The target is a CopG family transcriptional regulator from Actinomycetota.

Target sequence: MEKLEAHSGRTGQSKARVAERLIDEGLQIEEFPGIVFRSGPAGRRAGVAGGPDVWEIVRDLKGSAQEGAPDPIDAVCSVSGLDRSKVELAASYYAACPEDVDERIRTNEEAAVRLRRALGVAPAG

Starting minibinder: MEISKDVPKSFLKEFIELSKLLKEKGLEEIYKNFEEGFNEYVKNRPDWLDVLLDLEKDLSDYKKSQ

Predicted complex (target, then binder):
Amino acid sequence: MEKLEAHSGRTGQSKARVAERLIDEGLQIEEFPGIVFRSGPAGRRAGVAGGPDVWEIVRDLKGSAQEGAPDPIDAVCSVSGLDRSKVELAASYYAACPEDVDERIRTNEEAAVRLRRALGVAPAG
Amino acid sequence: MEISKDVPKSFLKEFIELSKLLKEKGLEEIYKNFEEGFNEYVKNRPDWLDVLLDLEKDLSDYKKSQ
């Protein structure tokens, strides 16, 4: 309860809102052991403990699949050096929560397009 | 970076491509800030989106000053 009041003060959110968020995240962590939630100026995001954010891994998985890799997980592990268990965890989280992860990927792709446009480069290369 | 936390290769490629564009445009100060942001990303894993948004802000501020 003292810790909940401290969180409320730091975030400017009500105690009820902070508690609801922490419960939701705690349930996700129990469902997917090894998932963590990271804060940043762009909001909360799922990550793999000791590894990248989930959306970062999933973007590479999608890229490997689009290149025709017969085993995209193995391809990502080979290129990145990530433990297979971490890549599998990210894929499992993605299967359950695809919209959140896809939105993060889309937001990053849109930012990259804007940057290239600002630097005078056509989006298609 | 030789740390145990690996960086997905797509982010290294994106950093290299954007850095090349910044250097070609003569935007040395903006490039140095972007490089610092990338190094911080590799070391401490801030949100990659924040690195890109910081770059976008630097470019916007530069254009307004011209």

All structures and outcomes are predictions from scoring modelled interfaces, not measurements.

## Variant 1

Mutating L to Y at position 22, E to A at 56 and L to Y at 59 gives a design far inferior to the start by the score. Both leucines originally rest against target L119, while the glutamate pairs with target R114. The variant cannot be placed reliably, so crowding and a lost charge pair are only possible causes.

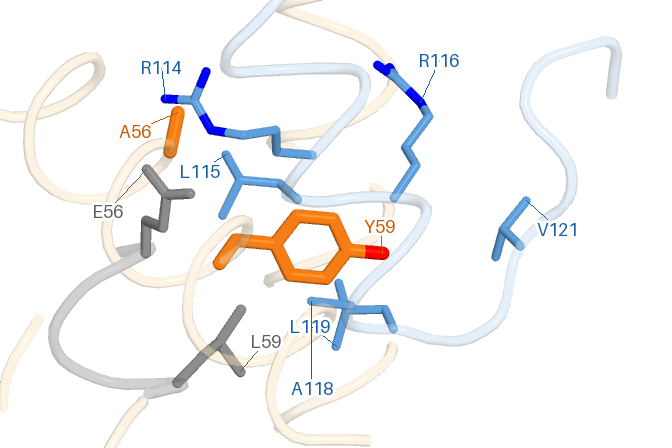
L to Y at 59 and E to A at 56 are overlaid on the earlier pose, with old side chains gray, new ones orange and target residues, including R114 and L119, blue. Only one of the repeated predictions is pictured each time, with dashes for its possible hydrogen bonds; the text goes by what most predictions agree on, which may be fewer bonds.

## Variant 2

K to L at position 23, D to E at 50 and L to I at 59 also score far below the start. Binder D50 and L59 normally meet target P41 and L119, respectively. Without a dependable model of the complex, no single mutation can be blamed.

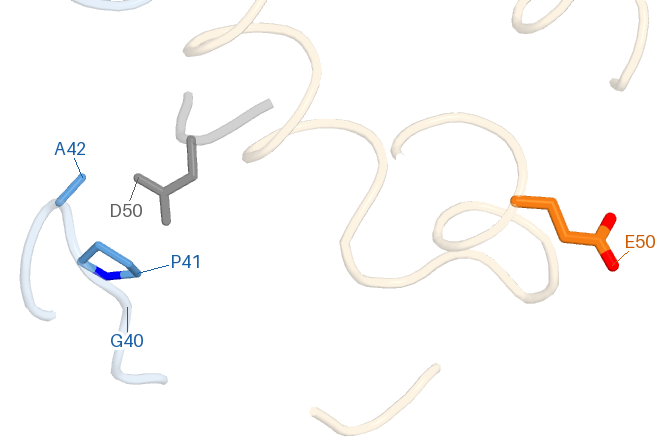
D to E at 50 is overlaid near target G40, P41 and A42.

## Variant 3

With S to M at position 10, L to F at 18 and L to I at 59, the design is superior by the score and becomes the current lead. Binder L18 touches only target L115, whereas F18 also reaches A112, R116 and L119. Binder M10 lies against target R59 and hydrogen-bonds to D60 through its backbone, while binder I59 retains target L119. The ring's wider nonpolar coverage plausibly helps, although its effect is not isolated.

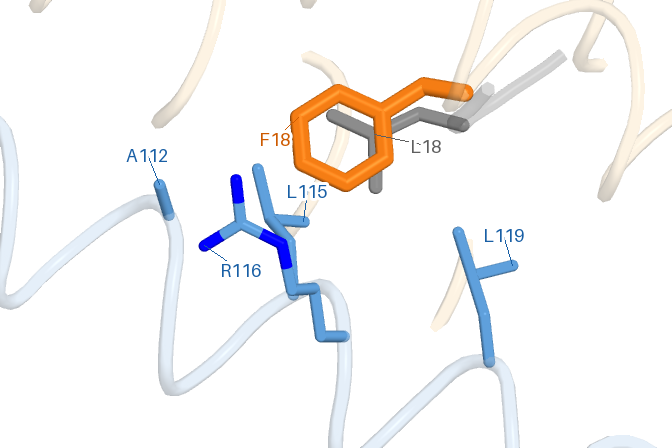
L to F at 18 is shown with target A112, L115, R116 and L119.

## Variant 4

F to I at position 18, E to Y at 24 and D to S at 47 leave the design far inferior to the current lead. Binder I18 merely grazes target L115, S47 loses the aspartate's salt bridge to target R45, and Y24 makes no lasting contact. A short, branched side chain probably cannot cover the patch that the ring occupies.

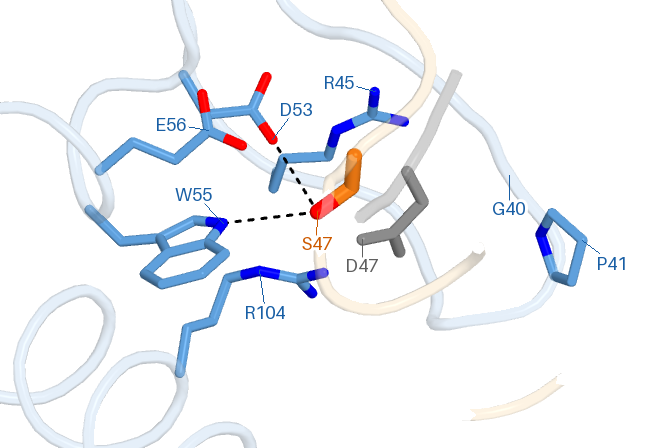
D to S at 47 appears beside target R45, D53, W55 and R104.

## Variant 5

The score falls steeply with D to S at position 50, E to D at 56 and Q to K at 66. Binder S50 still meets target P41, and K66 stays off the interface. The shorter D56 keeps the salt bridge to target R114 but loses L115, a modest change that does not fully explain the drop.

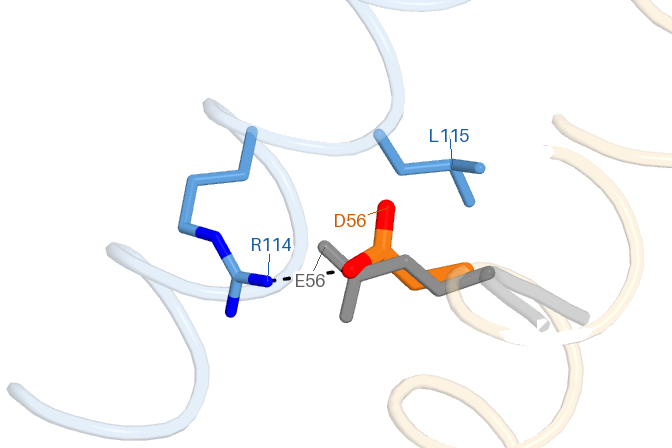
E to D at 56 is shown with target R114 and L115.

## Variant 6

Combining K to I at position 5, L to F at 52, L to M at 53 and I to W at 59 proves far inferior by the score. In the current lead, L52 sits against target A111 and L115, and I59 against target L119. Aromatic rings may be too bulky there, but the variant's placement is uncertain.

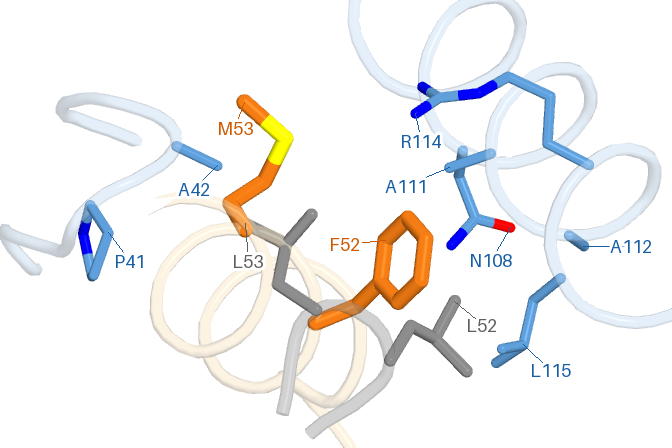
L to F at 52 and L to M at 53 appear near target P41, A111 and L115.

## Variant 7

Y to K at position 41, L to Y at 52 and Y to D at 62 rank far below the current lead. They replace the tyrosine that hydrogen-bonds to target E56 and put a polar ring where leucine meets target A111 and L115. No reliable complex emerges to show which change matters.

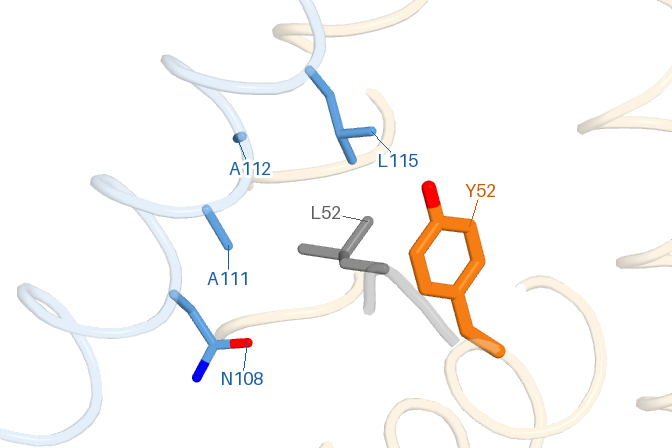
L to Y at 52 is overlaid near target A111 and L115.

## Variant 8

A far inferior score follows from E to G at position 14, L to G at 27, L to M at 55 and Y to I at 62. Beforehand, binder E14 pairs with target R59, and binder L55 meets target L115. Glycine at 14 removes the charge and may loosen the first helix, though the new arrangement is unresolved.

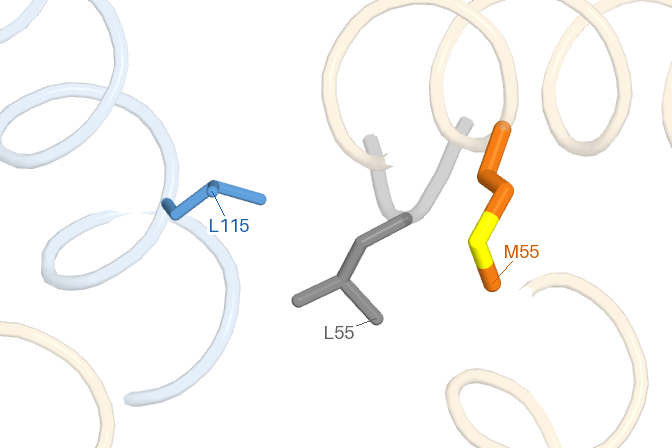
L to M at 55 is overlaid beside target L115.

## Variant 9

The variant carrying D to I at position 6, M to N at 10, R to L at 45 and D to S at 47 is much inferior by the score. Binder M10 and R45 previously lie against target R59 and P52, respectively. Shorter replacements may forfeit that packing, but the model is too uncertain to tell.

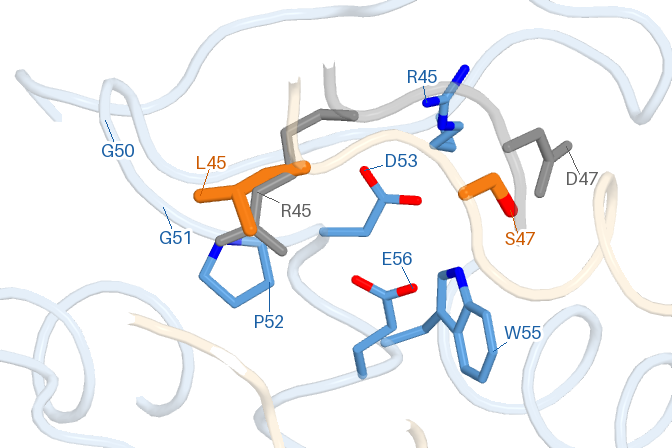
D to S at 47 and R to L at 45 appear near target P52, D53 and W55.

## Variant 10

K to E at position 9, E to D at 17 and Y to M at 41 make the score far worse. Charge reversal at 9 removes a salt bridge to target E67, the shorter D17 scarcely reaches target R116, and M41 loses the hydrogen bond to target E56. New contacts with target A42 apparently fail to compensate.

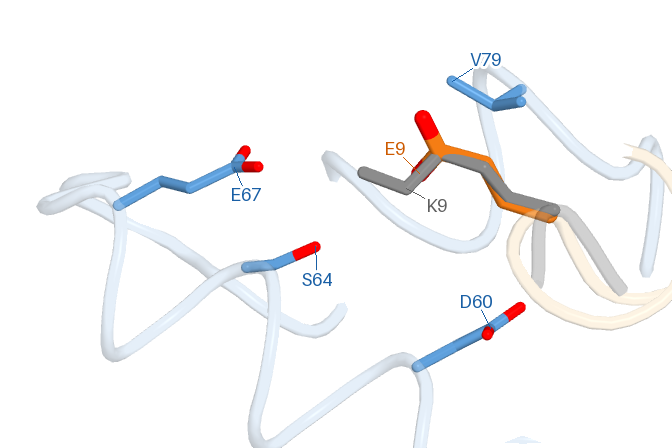
K to E at 9 is shown with target D60, E67 and V79.

## Variant 11

Changing F to Q at position 18, L to I at 22, G to F at 26 and Y to D at 62 yields a far inferior design by the score. Binder F18 and L22 both cover target L119 in the current lead. Polar glutamine probably suits that surface poorly, although no trustworthy pose confirms this.

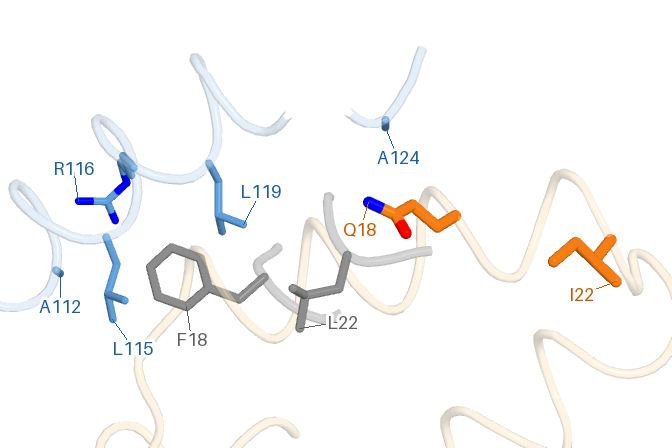
F to Q at 18 and L to I at 22 are overlaid near target L115 and L119.

## Variant 12

L to A at position 27, R to K at 45, D to Q at 47 and I to Q at 59 score far beneath the current lead. The glutamines replace an acid paired with target R45 and a nonpolar partner of target L119. Either loss could matter, but the new contacts cannot be established.

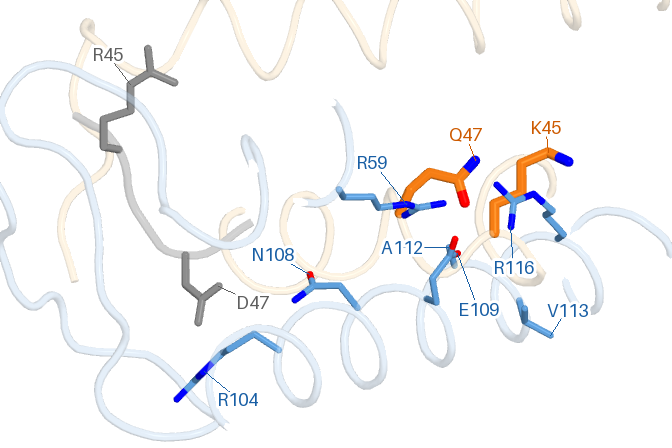
D to Q at 47 and R to K at 45 are overlaid with target R59, R104 and N108 in view.

## Variant 13

With M to W at position 10, W to Q at 48, L to V at 49 and E to W at 56, the score is again far inferior. In the current lead, W48 contacts target W55, and L49 meets target P41, T107 and N108. Shrinking both while removing the acid facing target R114 may explain why no convincing complex results.

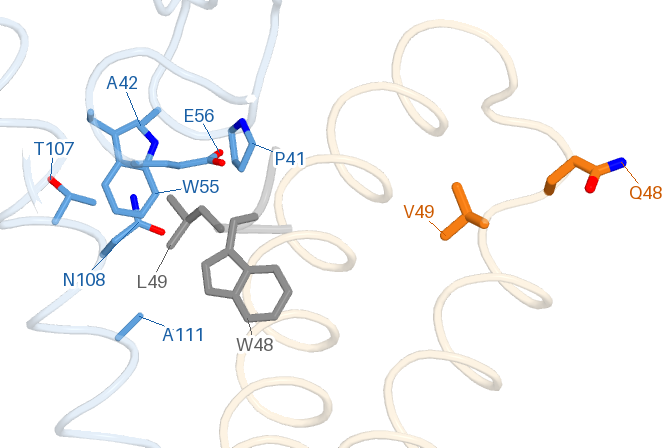
L to V at 49 and W to Q at 48 are overlaid near target W55, T107 and N108.

## Variant 14

V to F at position 7, M to E at 10 and E to D at 56 are together far inferior by the score. Binder E10 could repel target D60, and D56 may lose target L115, as in variant 5. Both ideas remain tentative without a settled pose.

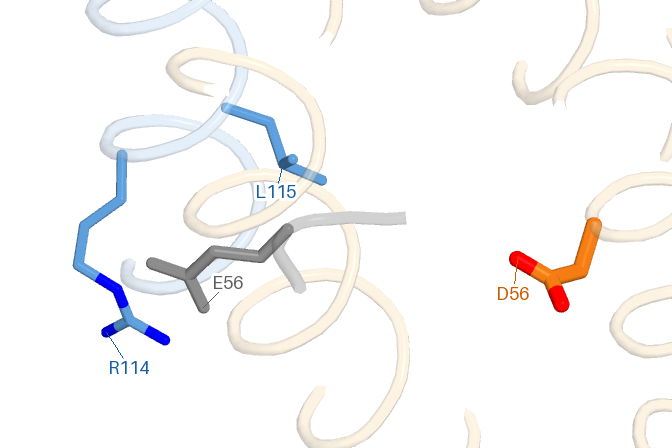
E to D at 56 is overlaid beside target R114 and L115.

## Variant 15

K to E at position 5, Y to N at 41 and D to S at 47 produce a design superior by the score, which becomes the current lead. Binder S47 gives up the salt bridge to target R45 but hydrogen-bonds to D53 and W55, plausibly relieving repulsion from D53. Binder N41 preserves a hydrogen bond to target E56, while position 5 loses its backbone bond to target G81. Since S47 also occurs in the inferior variants 4 and 9, any benefit seems to depend on the accompanying mutations.

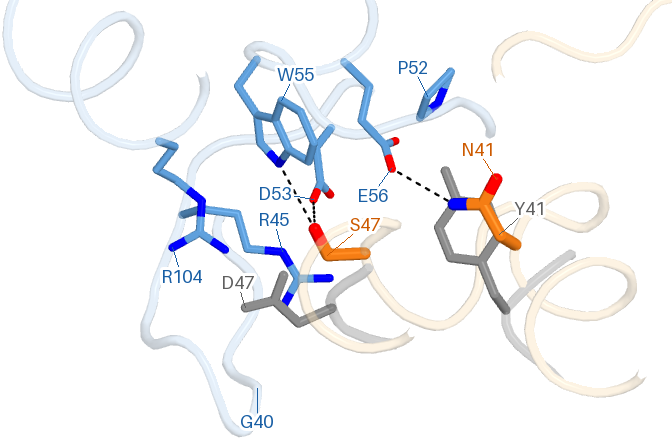
D to S at 47 and Y to N at 41 appear with target D53, W55 and E56.

## Variant 16

Adding D to G at position 6, F to I at 11, K to R at 20 and D to A at 54 gives a superior score, and all four are kept. Binder I11 retains target E56 but loses W55 and R59, while R20 and A54 make no lasting contact. Binder V7 gains a backbone hydrogen bond with target S80, and P8 settles against target P52 and E56. Flexibility at the neighbouring G6 may permit this fit, though its contribution is not isolated.

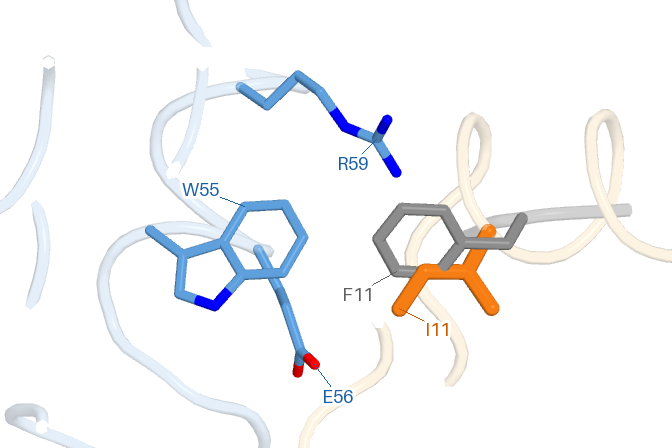
F to I at 11 is shown with target W55, E56 and R59.

## What the predictions favor

The best design is variant 16, which also carries the mutations of variants 3 and 15 and is far superior to the start by the score.

Final sequence: MEISEGVPKMILKEFIEFSRLLKEKGLEEIYKNFEEGFNENVKNRPSWLDVLLALEKDISDYKKSQ

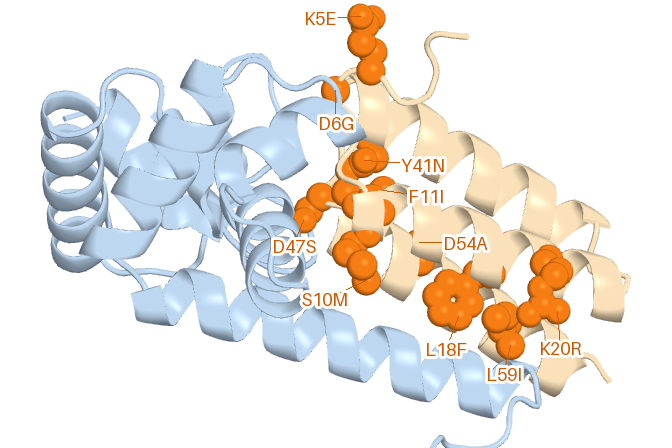
The final complex shows the target in pale blue and the binder in pale orange, with mutated side chains as orange spheres.

The predictions favor broad nonpolar coverage of the target helix bearing L115 and L119. The binder supplies this with an aromatic ring at 18 and aliphatic side chains at 21, 22, 52, 55 and 59. Elsewhere, binder M10 lies against target R59, W48 against target W55, and L49 against target T107 and N108.

Complementary charges accompany this packing: binder K9, E14, E17 and E56 pair with target E67, R59, R116 and R114, respectively. Near the acidic target residues D53 and E56, the best design uses neutral hydrogen-bonding side chains at 47 and 41.

Because mutations always occur in groups, the cautions are inferences. The predictions disfavor aromatic bulk at binder positions 22, 52 and 59, loss of the ring at 18, shortened glutamates at 17 and 56, and acids at 9 or 10.